# Shaping a minibinder against a phage ssDNA binding protein

Let's begin with a tryptophan. It sits on a strand of our target, an ssDNA binding protein from unclassified Caudoviricetes, and with a nearby phenylalanine it forms an aromatic patch bordered by charged side chains.

Here is the target: MAMPTITGQGMIFAGKDNEFAFGYGQSGKAWLKATIGVSASRKNDYGEYERTKEANIDVSAFGSLAEQIKESIEHKDIVNFTARLDGTDTFEKKDGTVNVKLTATLDSIGKVDPRD

And here is our starting binder, with 76 residues and three helices: DEEDEEEEERLYREFLDEFVQDPELRAQKRAFNNAVDRVQRGGDSPAAEAAVQRTYDRFINRFDREFEAFKRRKRQ

Modelled complex:
């Protein structure tokens, strides 16, 4: 039994100062962390789109993929991606609430060209 | 060359299936993720950045070692 692969399209978000969290280990192997937001929407009775489903996926990338993202993808770009689900993590906000986040390891990613 | 790169990419994806089943590797990745989160929340002291480096090196060195072992098993 294997963890699922997530394939989809979403908006990628950087971290602090709108920069991707990025670095190198001692071996020279790069890492990058980001969040991909995914959603579905439906038009309501007033002709306005409203979000019906949403999720955020915390993704990691390593090696040349991390470098590719750092060089070619920007905060808030629309991307097509595949990632292997790692699982869930929890964290506590300053107000004491506990949030749950999905974590995944990127297998592939590409910027969606809006064509105009 | 190109065929070798495609095979390695396929093996990497297969390895990721096995990766999520190793509890120690998952724990090491969680430690790395937590260290990065602390820096991102404004804890960017030299100690916090050193923790990112230490946890990443521990995680990625094990990850790479396990991936090389996985590749060897698949090529036997």
């Amino acid at each position: 039994m294997a963890m699922p692969t997530i394939t989809g399209q979403g908006m990628i978000f950087a971290g602090k100062d709108n920069e991707f969290a990025f670095g190198y280990g001692q071996s020279g192997k790069a890492w990058l962390k980001a969040t991909i937001g995914v959603s579905a929407s439906r038009k309501n009775d007033y002709g306005e789109y409203e979000r019906t489903k949403e999720a955020n996926i915390d993704v990691s990338a390593f090696g040349s993929l991390a470098e590719q993202i750092k060089e070619s993808i920007e905060h808030k770009d629309i991307v097509n991606f595949t990632a292997r689900l790692d699982g869930t993590d929890t964290f506590e906000k300053k107000d004491g609430t506990v949030n749950v986040k999905l974590t995944a390891t990127l297998d592939s990613i590409g910027k969606v060209d809006p064509r105009d | 060359d190109e065929e070798d790169e495609e095979e390695e990419e396929r093996l990497y994806r297969e390895f990721l299936d096995e990766f999520v089943q190793d509890p120690e590797l998952r724990a090491q990745k969680r430690a790395f993720n937590n260290a990065v989160d602390r820096v991102q929340r404004g804890g960017d002291s030299p100690a916090a950045e050193a923790a990112v480096q230490r946890t990443y090196d521990r995680f990625i060195n094990r990850f790479d070692r396990e991936f090389e072992a996985f590749k060897r098993r698949k090529r036997q």

Every structure and outcome I describe is computed rather than measured, with each effect resting on how a model rates a predicted interface.

The binder's Phe32, Val36, Val52 and Tyr56 gather around that tryptophan, target Trp31, while its Lys29, Tyr56, Phe59 and Ile60 meet target Phe62. Helix 1 lays Leu16 against target Arg84 and Thr105, and helix 2 forms salt bridges with target Asp86, Asp89 and Lys101. We compare each variant with the template, meaning the best design so far.

Variant 1. With R13K+L16R+V36H+Q40N in place, predicted binding is far weaker than for the template. On helix 1, Arg16 gains a salt bridge to target Asp107 but gives up the leucine's packing on target Thr105, and Lys13 lets go of Asp107. On helix 2, His36 still meets target Trp31, while the shorter Asn40 loses the hydrogen bond to the backbone of target Lys16. The new charge pair apparently cannot repay these losses, though we can't single out a culprit.

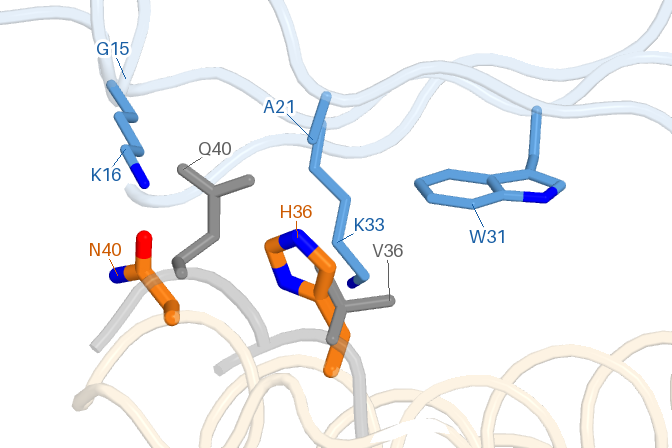
V36H and Q40N near target Lys16, Ala21, Trp31 and Lys33, with old side chains in gray, new ones in orange and target residues in blue. Throughout, dashed lines are the polar contacts of just the one model drawn; a bond that most other predictions lack is treated as absent in the text.

Variant 2. In this model, L16Y+V36Y appears to leave the binder much worse at binding the target. In the template, Leu16 lies against target Arg84 and Thr105, and Val36 against target Trp31 and Lys33. The variant cannot be placed reliably, so we have no new contacts to read. Tyrosine may be too bulky for one or both spots.

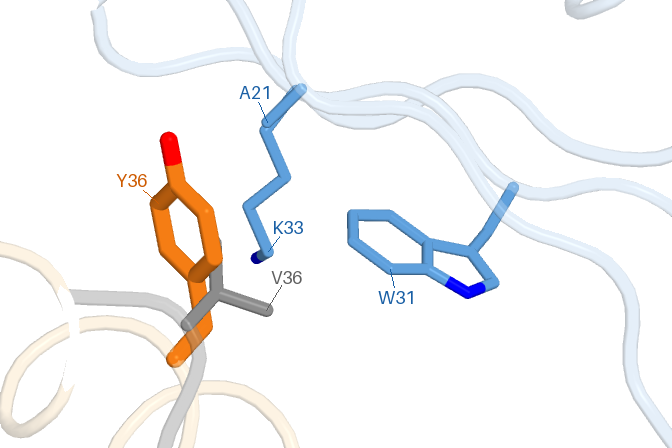
V36Y with target Ala21, Trp31 and Lys33.

Variant 3. The R13E+R30I variant's computed affinity seems about the same as the template's. Glu13 puts a negative charge beside target Asp107, where the arginine used to pack, and Ile30 on helix 2 trades a salt bridge with target Asp89 for a glancing touch. Both changes sound costly, so I infer that neither arginine contributes much here. We keep the starting design.

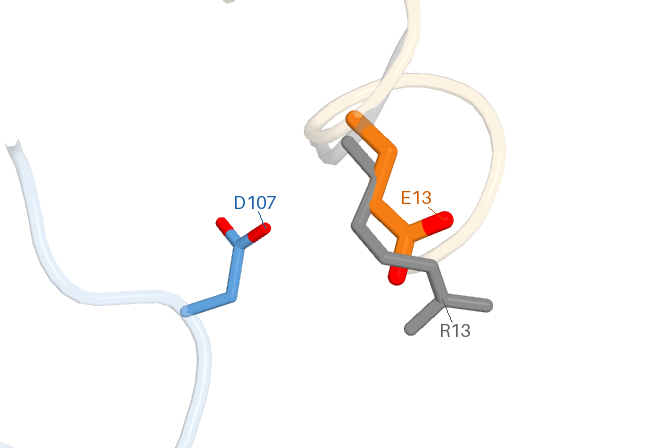
R13E beside target Asp107.

Variant 4. The model weighs R30L+V36L+Q53S+Y56I against the template and judges its binding worse. Tyr56 on helix 3 normally touches target Tyr24, Gly25, Trp31 and Phe62, and hydrogen bonds to the backbone of target Lys29 and Ala30. Isoleucine, with neither ring nor hydroxyl, keeps only Trp31. The binder's Ser53 also loses a hydrogen bond to the target backbone, Leu36 retains the valine's partners, and Leu30 moves to target Asp86. Losing the tyrosine is a plausible cause, but the whole binder shifts, and the substitutions may share the blame.

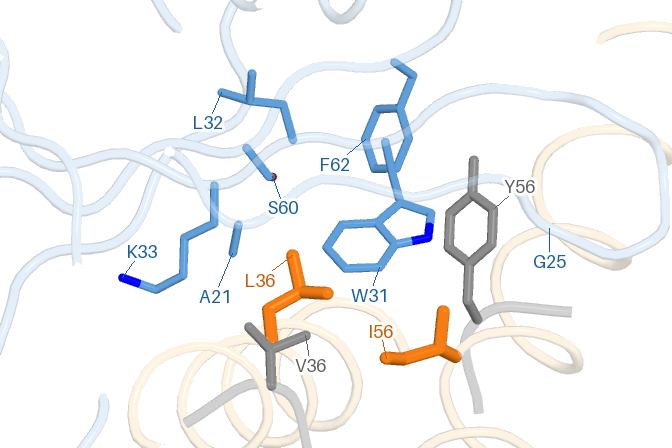
Y56I and V36L among target Gly25, Trp31, Lys33 and Phe62.

Variant 5. Introducing N33F+D57Y into the binder sharply decreases its predicted affinity. The template's Asn33 hydrogen bonds to target Lys33, and its Asp57 to the backbone of target Gln26, in a loop. No trustworthy arrangement emerges for the variant. Perhaps large rings fit poorly where small polar groups were making close bonds.

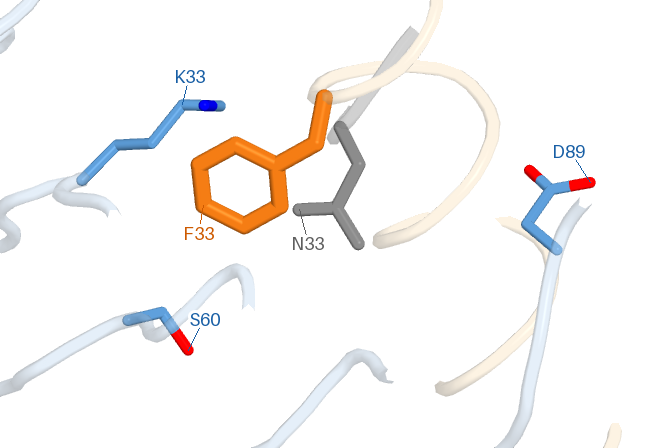
N33F with target Lys33, Ser60 and Asp89.

Variant 6. K29R+G42Q+D57S+I60Y, compared with the template, is predicted to reduce affinity greatly. Be careful here, because both chains have a Lys29. The binder's bridges to target Asp86 and leans on target Phe62, while the target's lies against binder Ile60. Binder Asp57 holds the target's Gln26 loop, and Gly42 only grazes target Lys16. The model finds no convincing way to dock this variant, so crowding around Phe62 is only a guess.

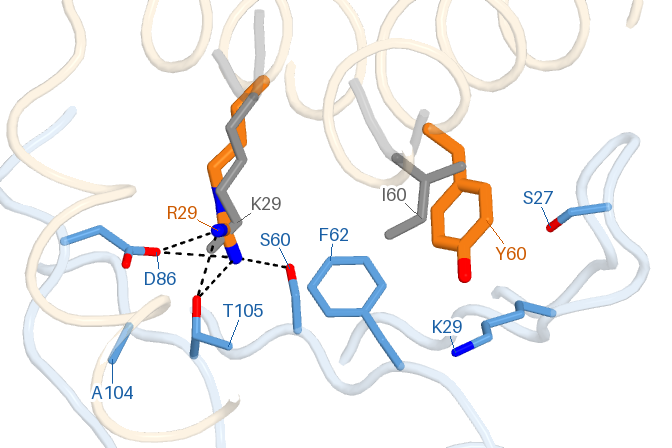
The binder's K29R and I60Y near target Lys29, Phe62, Asp86 and Thr105.

Variant 7. With N33D+N34R in place, modelled binding is stronger than for the template. On helix 2, Asp33 keeps roughly the asparagine's shape but turns its hydrogen bond with target Lys33 into a salt bridge. Next door, Arg34 reaches target Asp89 from a position that had no stable partner. There are costs: Asp33 sits near the like charge of target Asp86, and binder Lys29 loses its hydrogen bond to target Thr105. The added charge pairing probably outweighs them, and both substitutions go into our new template.

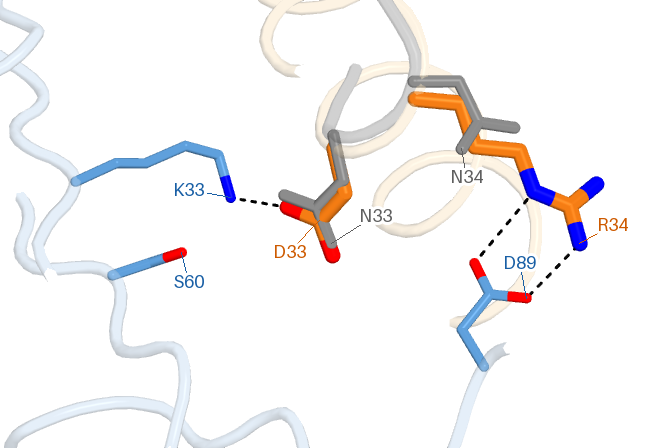
N33D and N34R with target Lys33, Ser60 and Asp89.

Variant 8. In this model, N61D+K74A appears to leave the binder no better or worse at binding. Both positions are on helix 3. Asn61 merely brushes target Ser27, Asp61 finds no lasting partner, and position 74 stays out of contact either way. That fits a neutral result, and neither substitution is kept.

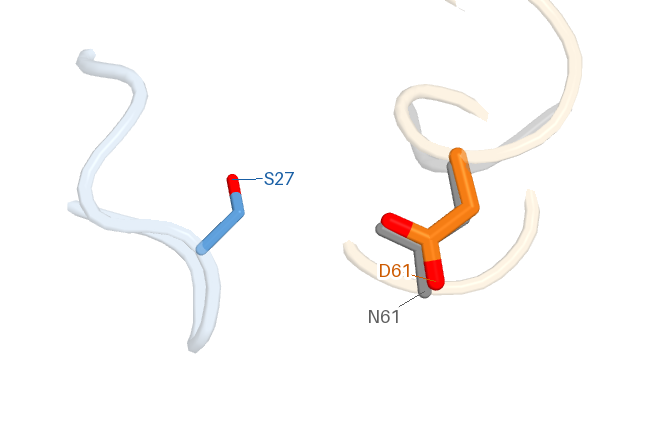
N61D near target Ser27.

Variant 9. For E9Q+R13P+E66D+K74A, predicted affinity comes out higher than the template's. Of these positions, only 13, on helix 1, touches the target. Proline packs against target Asp107 as arginine did, and its backbone now hydrogen bonds to target Arg84. Binder Phe19 also settles onto target Asp86. Proline often bends a helix, so it may adjust how this one lies, but we cannot credit it alone. All four substitutions are carried forward.

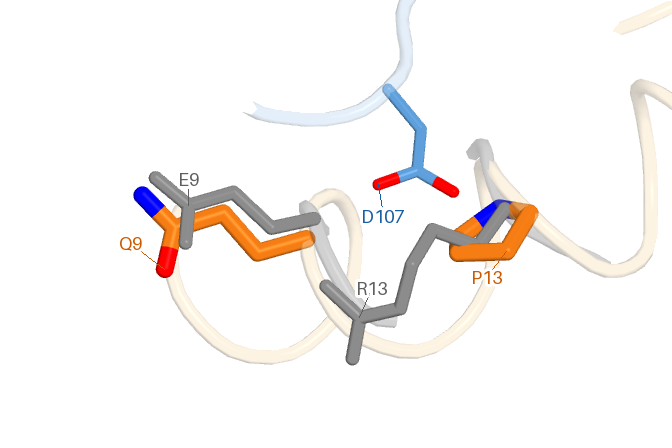
R13P and E9Q, shown with target Asp107.

Variant 10. Set against the template, D17Y+R26H+V36W+I60Y is judged far worse in predicted binding. Tyr17 still lies against target Arg84 but cannot make the aspartate's salt bridge. His26 makes fuller contact with target Asp86, and Trp36 adds target Ala21 to the valine's partners. Meanwhile Tyr60 loses the isoleucine's contact with target Phe62, and binder Lys29 comes off that ring too. The extra bulk seems to buy new contacts at the expense of more useful ones.

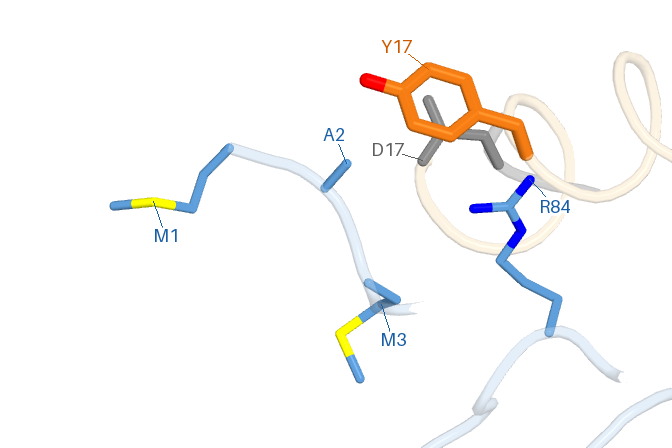
D17Y with target Met1, Ala2, Met3 and Arg84.

Variant 11. Introducing L16E+F19T into helix 1 greatly lowers the computed affinity. Glu16 forms a salt bridge with target Arg84, but the leucine's packing on that arginine and on target Thr105 is gone. Thr19 no longer reaches target Asp86, and over on helix 3, Ile60 slips off target Phe62. As in variant 1, a charge pair looks like a poor exchange for nonpolar packing at position 16, although Thr19 could also be at fault.

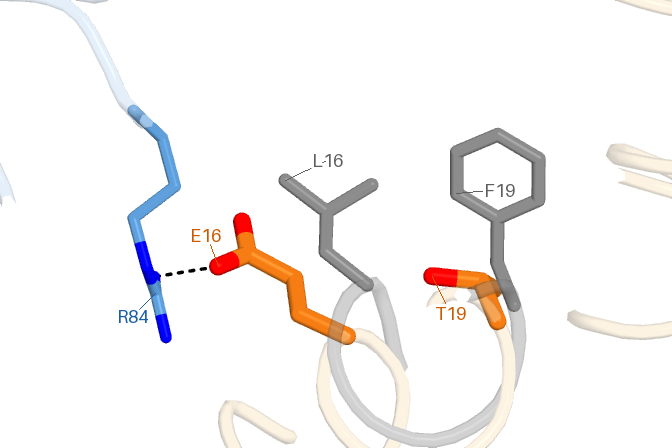
L16E and F19T near target Arg84, with the old binder laid onto the new pose.

Variant 12. F19A+D57N is predicted to preserve roughly the template's affinity. Ala19 gives up the ring's contact with target Asp86, which suggests that this contact is dispensable and points back to L16E as the main problem in variant 11. Asn57 packs less against target Gln26 but keeps the hydrogen bond to its backbone, a job that needs no charge. The template stays as it is.

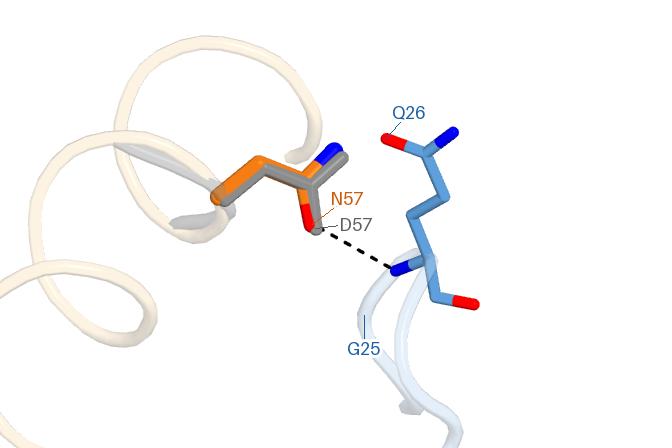
D57N beside target Gly25 and Gln26.

Variant 13. With V20I+K29E in place, binding is expected to be far weaker than for the template. There, binder Lys29 pairs with target Asp86, hydrogen bonds to target Ser60 and rests on target Phe62. Glutamate loses all of this and faces Asp86 with a like charge. Ile20 keeps target Met3 but loses target Arg84 and Asp86, and binder Arg34 parts from target Asp89. The charge reversal is my leading suspect, though it isn't tested alone.

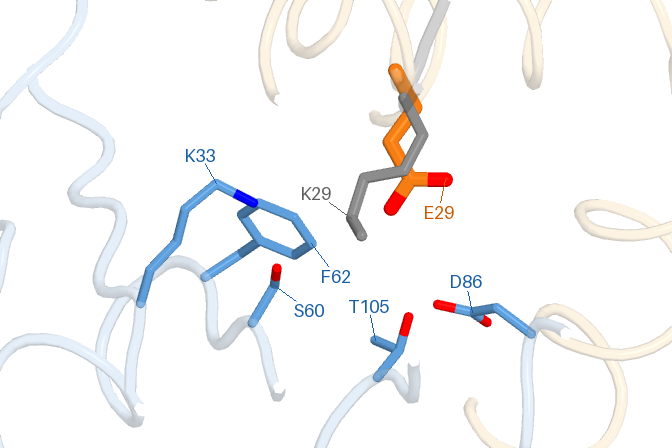
The binder's K29E among target Lys33, Ser60, Phe62 and Asp86.

Variant 14. In this model, L16K+F59D appears to leave the binder much worse at binding. Leu16 on helix 1 had covered target Arg84 and Thr105, and Phe59 on helix 3 had met target Phe62. The variant's placement is too uncertain to interpret, but putting charges at both nonpolar contacts plausibly loosens both helices from the target.

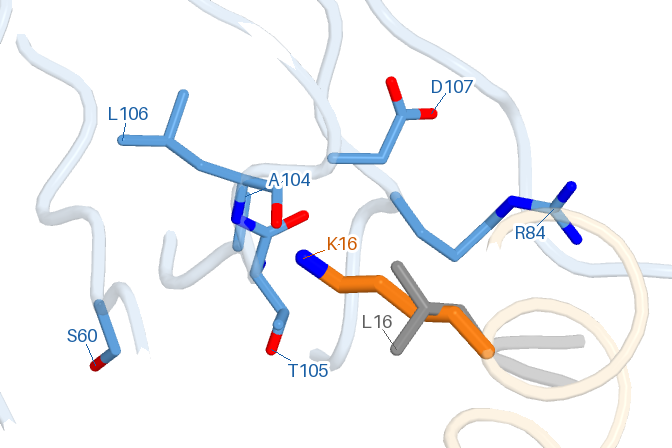
L16K near target Arg84, Thr105 and Asp107, with the variant laid onto the earlier design's pose.

Variant 15. The P13R+L16G variant's modelled affinity is much lower than the template's. Arg13 keeps the backbone hydrogen bond to target Arg84, so that bond does not require proline, but it loses the packing on target Asp107. Gly16, with no side chain, hardly reaches Arg84 and leaves target Thr105 altogether. Glycine may also destabilize the helix. Once again, a large drop accompanies the loss of the leucine.

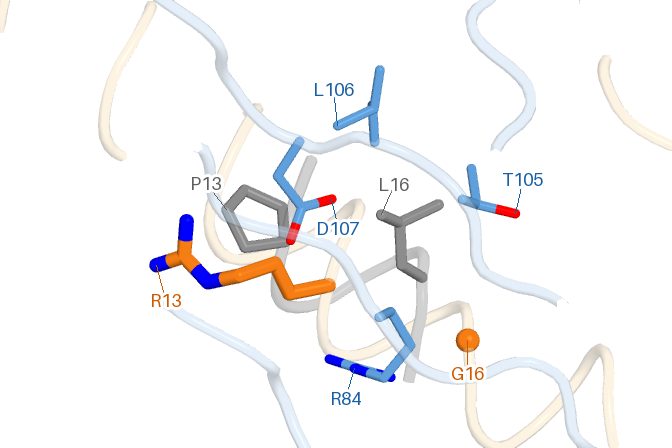
L16G and P13R with target Arg84, Thr105, Leu106 and Asp107.

Variant 16. The model compares Q9E+P13R+E49R+D66E with the template and rates its binding worse. Binder positions 9, 49 and 66 have no stable target partner before or after. Arg13 still touches target Asp107, but the backbone bond to target Arg84 disappears. This largely undoes variant 9 and is consistent with a benefit from proline, without isolating it. The drop is also milder than in variant 15, suggesting that L16G did harm of its own there.

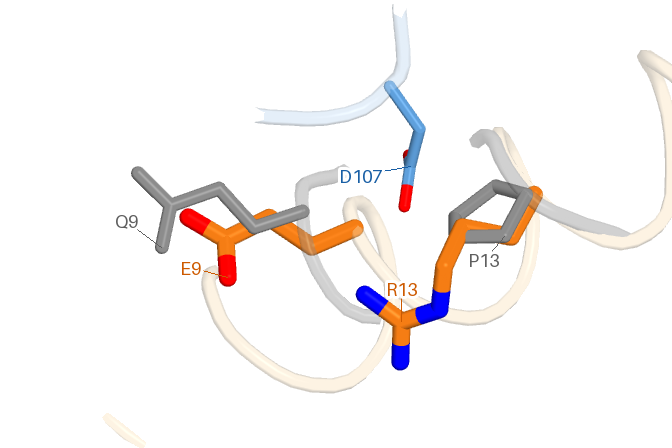
P13R and Q9E, shown with target Asp107.

Variant 17. Introducing E8S+E14Y into the binder increases its predicted affinity. Neither helix 1 position holds a contact with the target, before or after, and the only gain elsewhere is that binder Lys29 now packs against its salt bridge partner, target Asp86. The contacts don't really explain this result. Both substitutions are kept.

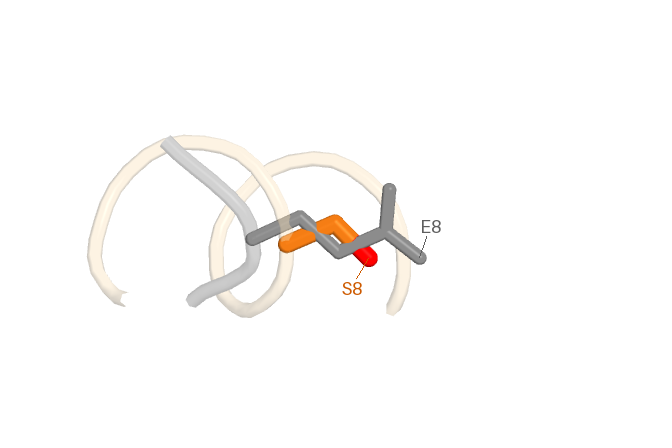
E8S, with no target residue close enough to be drawn.

That makes variant 17 our best design overall. It carries E8S+E9Q+R13P+E14Y+N33D+N34R+E66D+K74A, and it is predicted to bind far better than the start, with a confidently modelled interface.

Here is its sequence: DEEDEEESQRLYPYFLDEFVQDPELRAQKRAFDRAVDRVQRGGDSPAAEAAVQRTYDRFINRFDRDFEAFKRRARQ

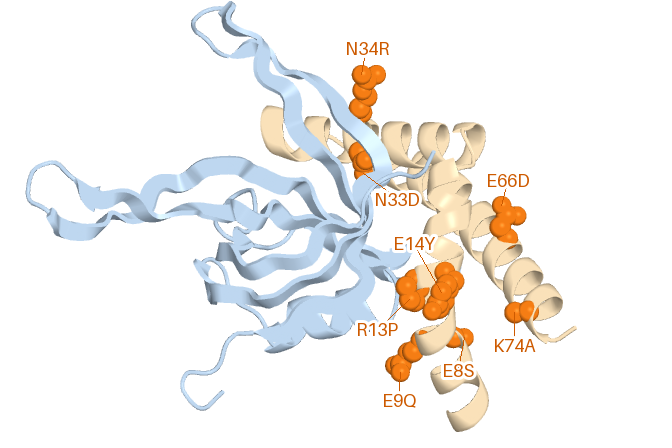
The whole final complex, with the target in pale blue, the binder in pale orange and side chains that differ from the start as orange spheres.

So what does this target want? Our substitutions come in groups, so the lessons for single positions are inferences. The predictions favor a closely fitted nonpolar cover for the aromatic patch: binder Phe32, Val36 and Val52 on target Trp31, binder Phe59 and Ile60 on target Phe62, and Tyr56 spanning both while bonding to the target backbone. On helix 1 they favor leucine at 16, against target Arg84 and Thr105, and possibly proline at 13.

Around that core, they favor matched charges: binder Asp17 with target Arg84, binder Lys29 with target Asp86, binder Asp33 with target Lys33, and binder Arg34 with target Asp89. At binder position 57, either aspartate or asparagine suits the backbone of target Gln26, while binder positions 19, 30, 61 and 74 look tolerant of the changes tried.

Finally, the predictions argue against replacing the binder's Leu16 or Tyr56, putting an acid at its positions 29 or 59, or crowding its positions 33, 36, 57 and 60 with aromatic rings. They favor adding salt bridges where the existing packing can stay in place.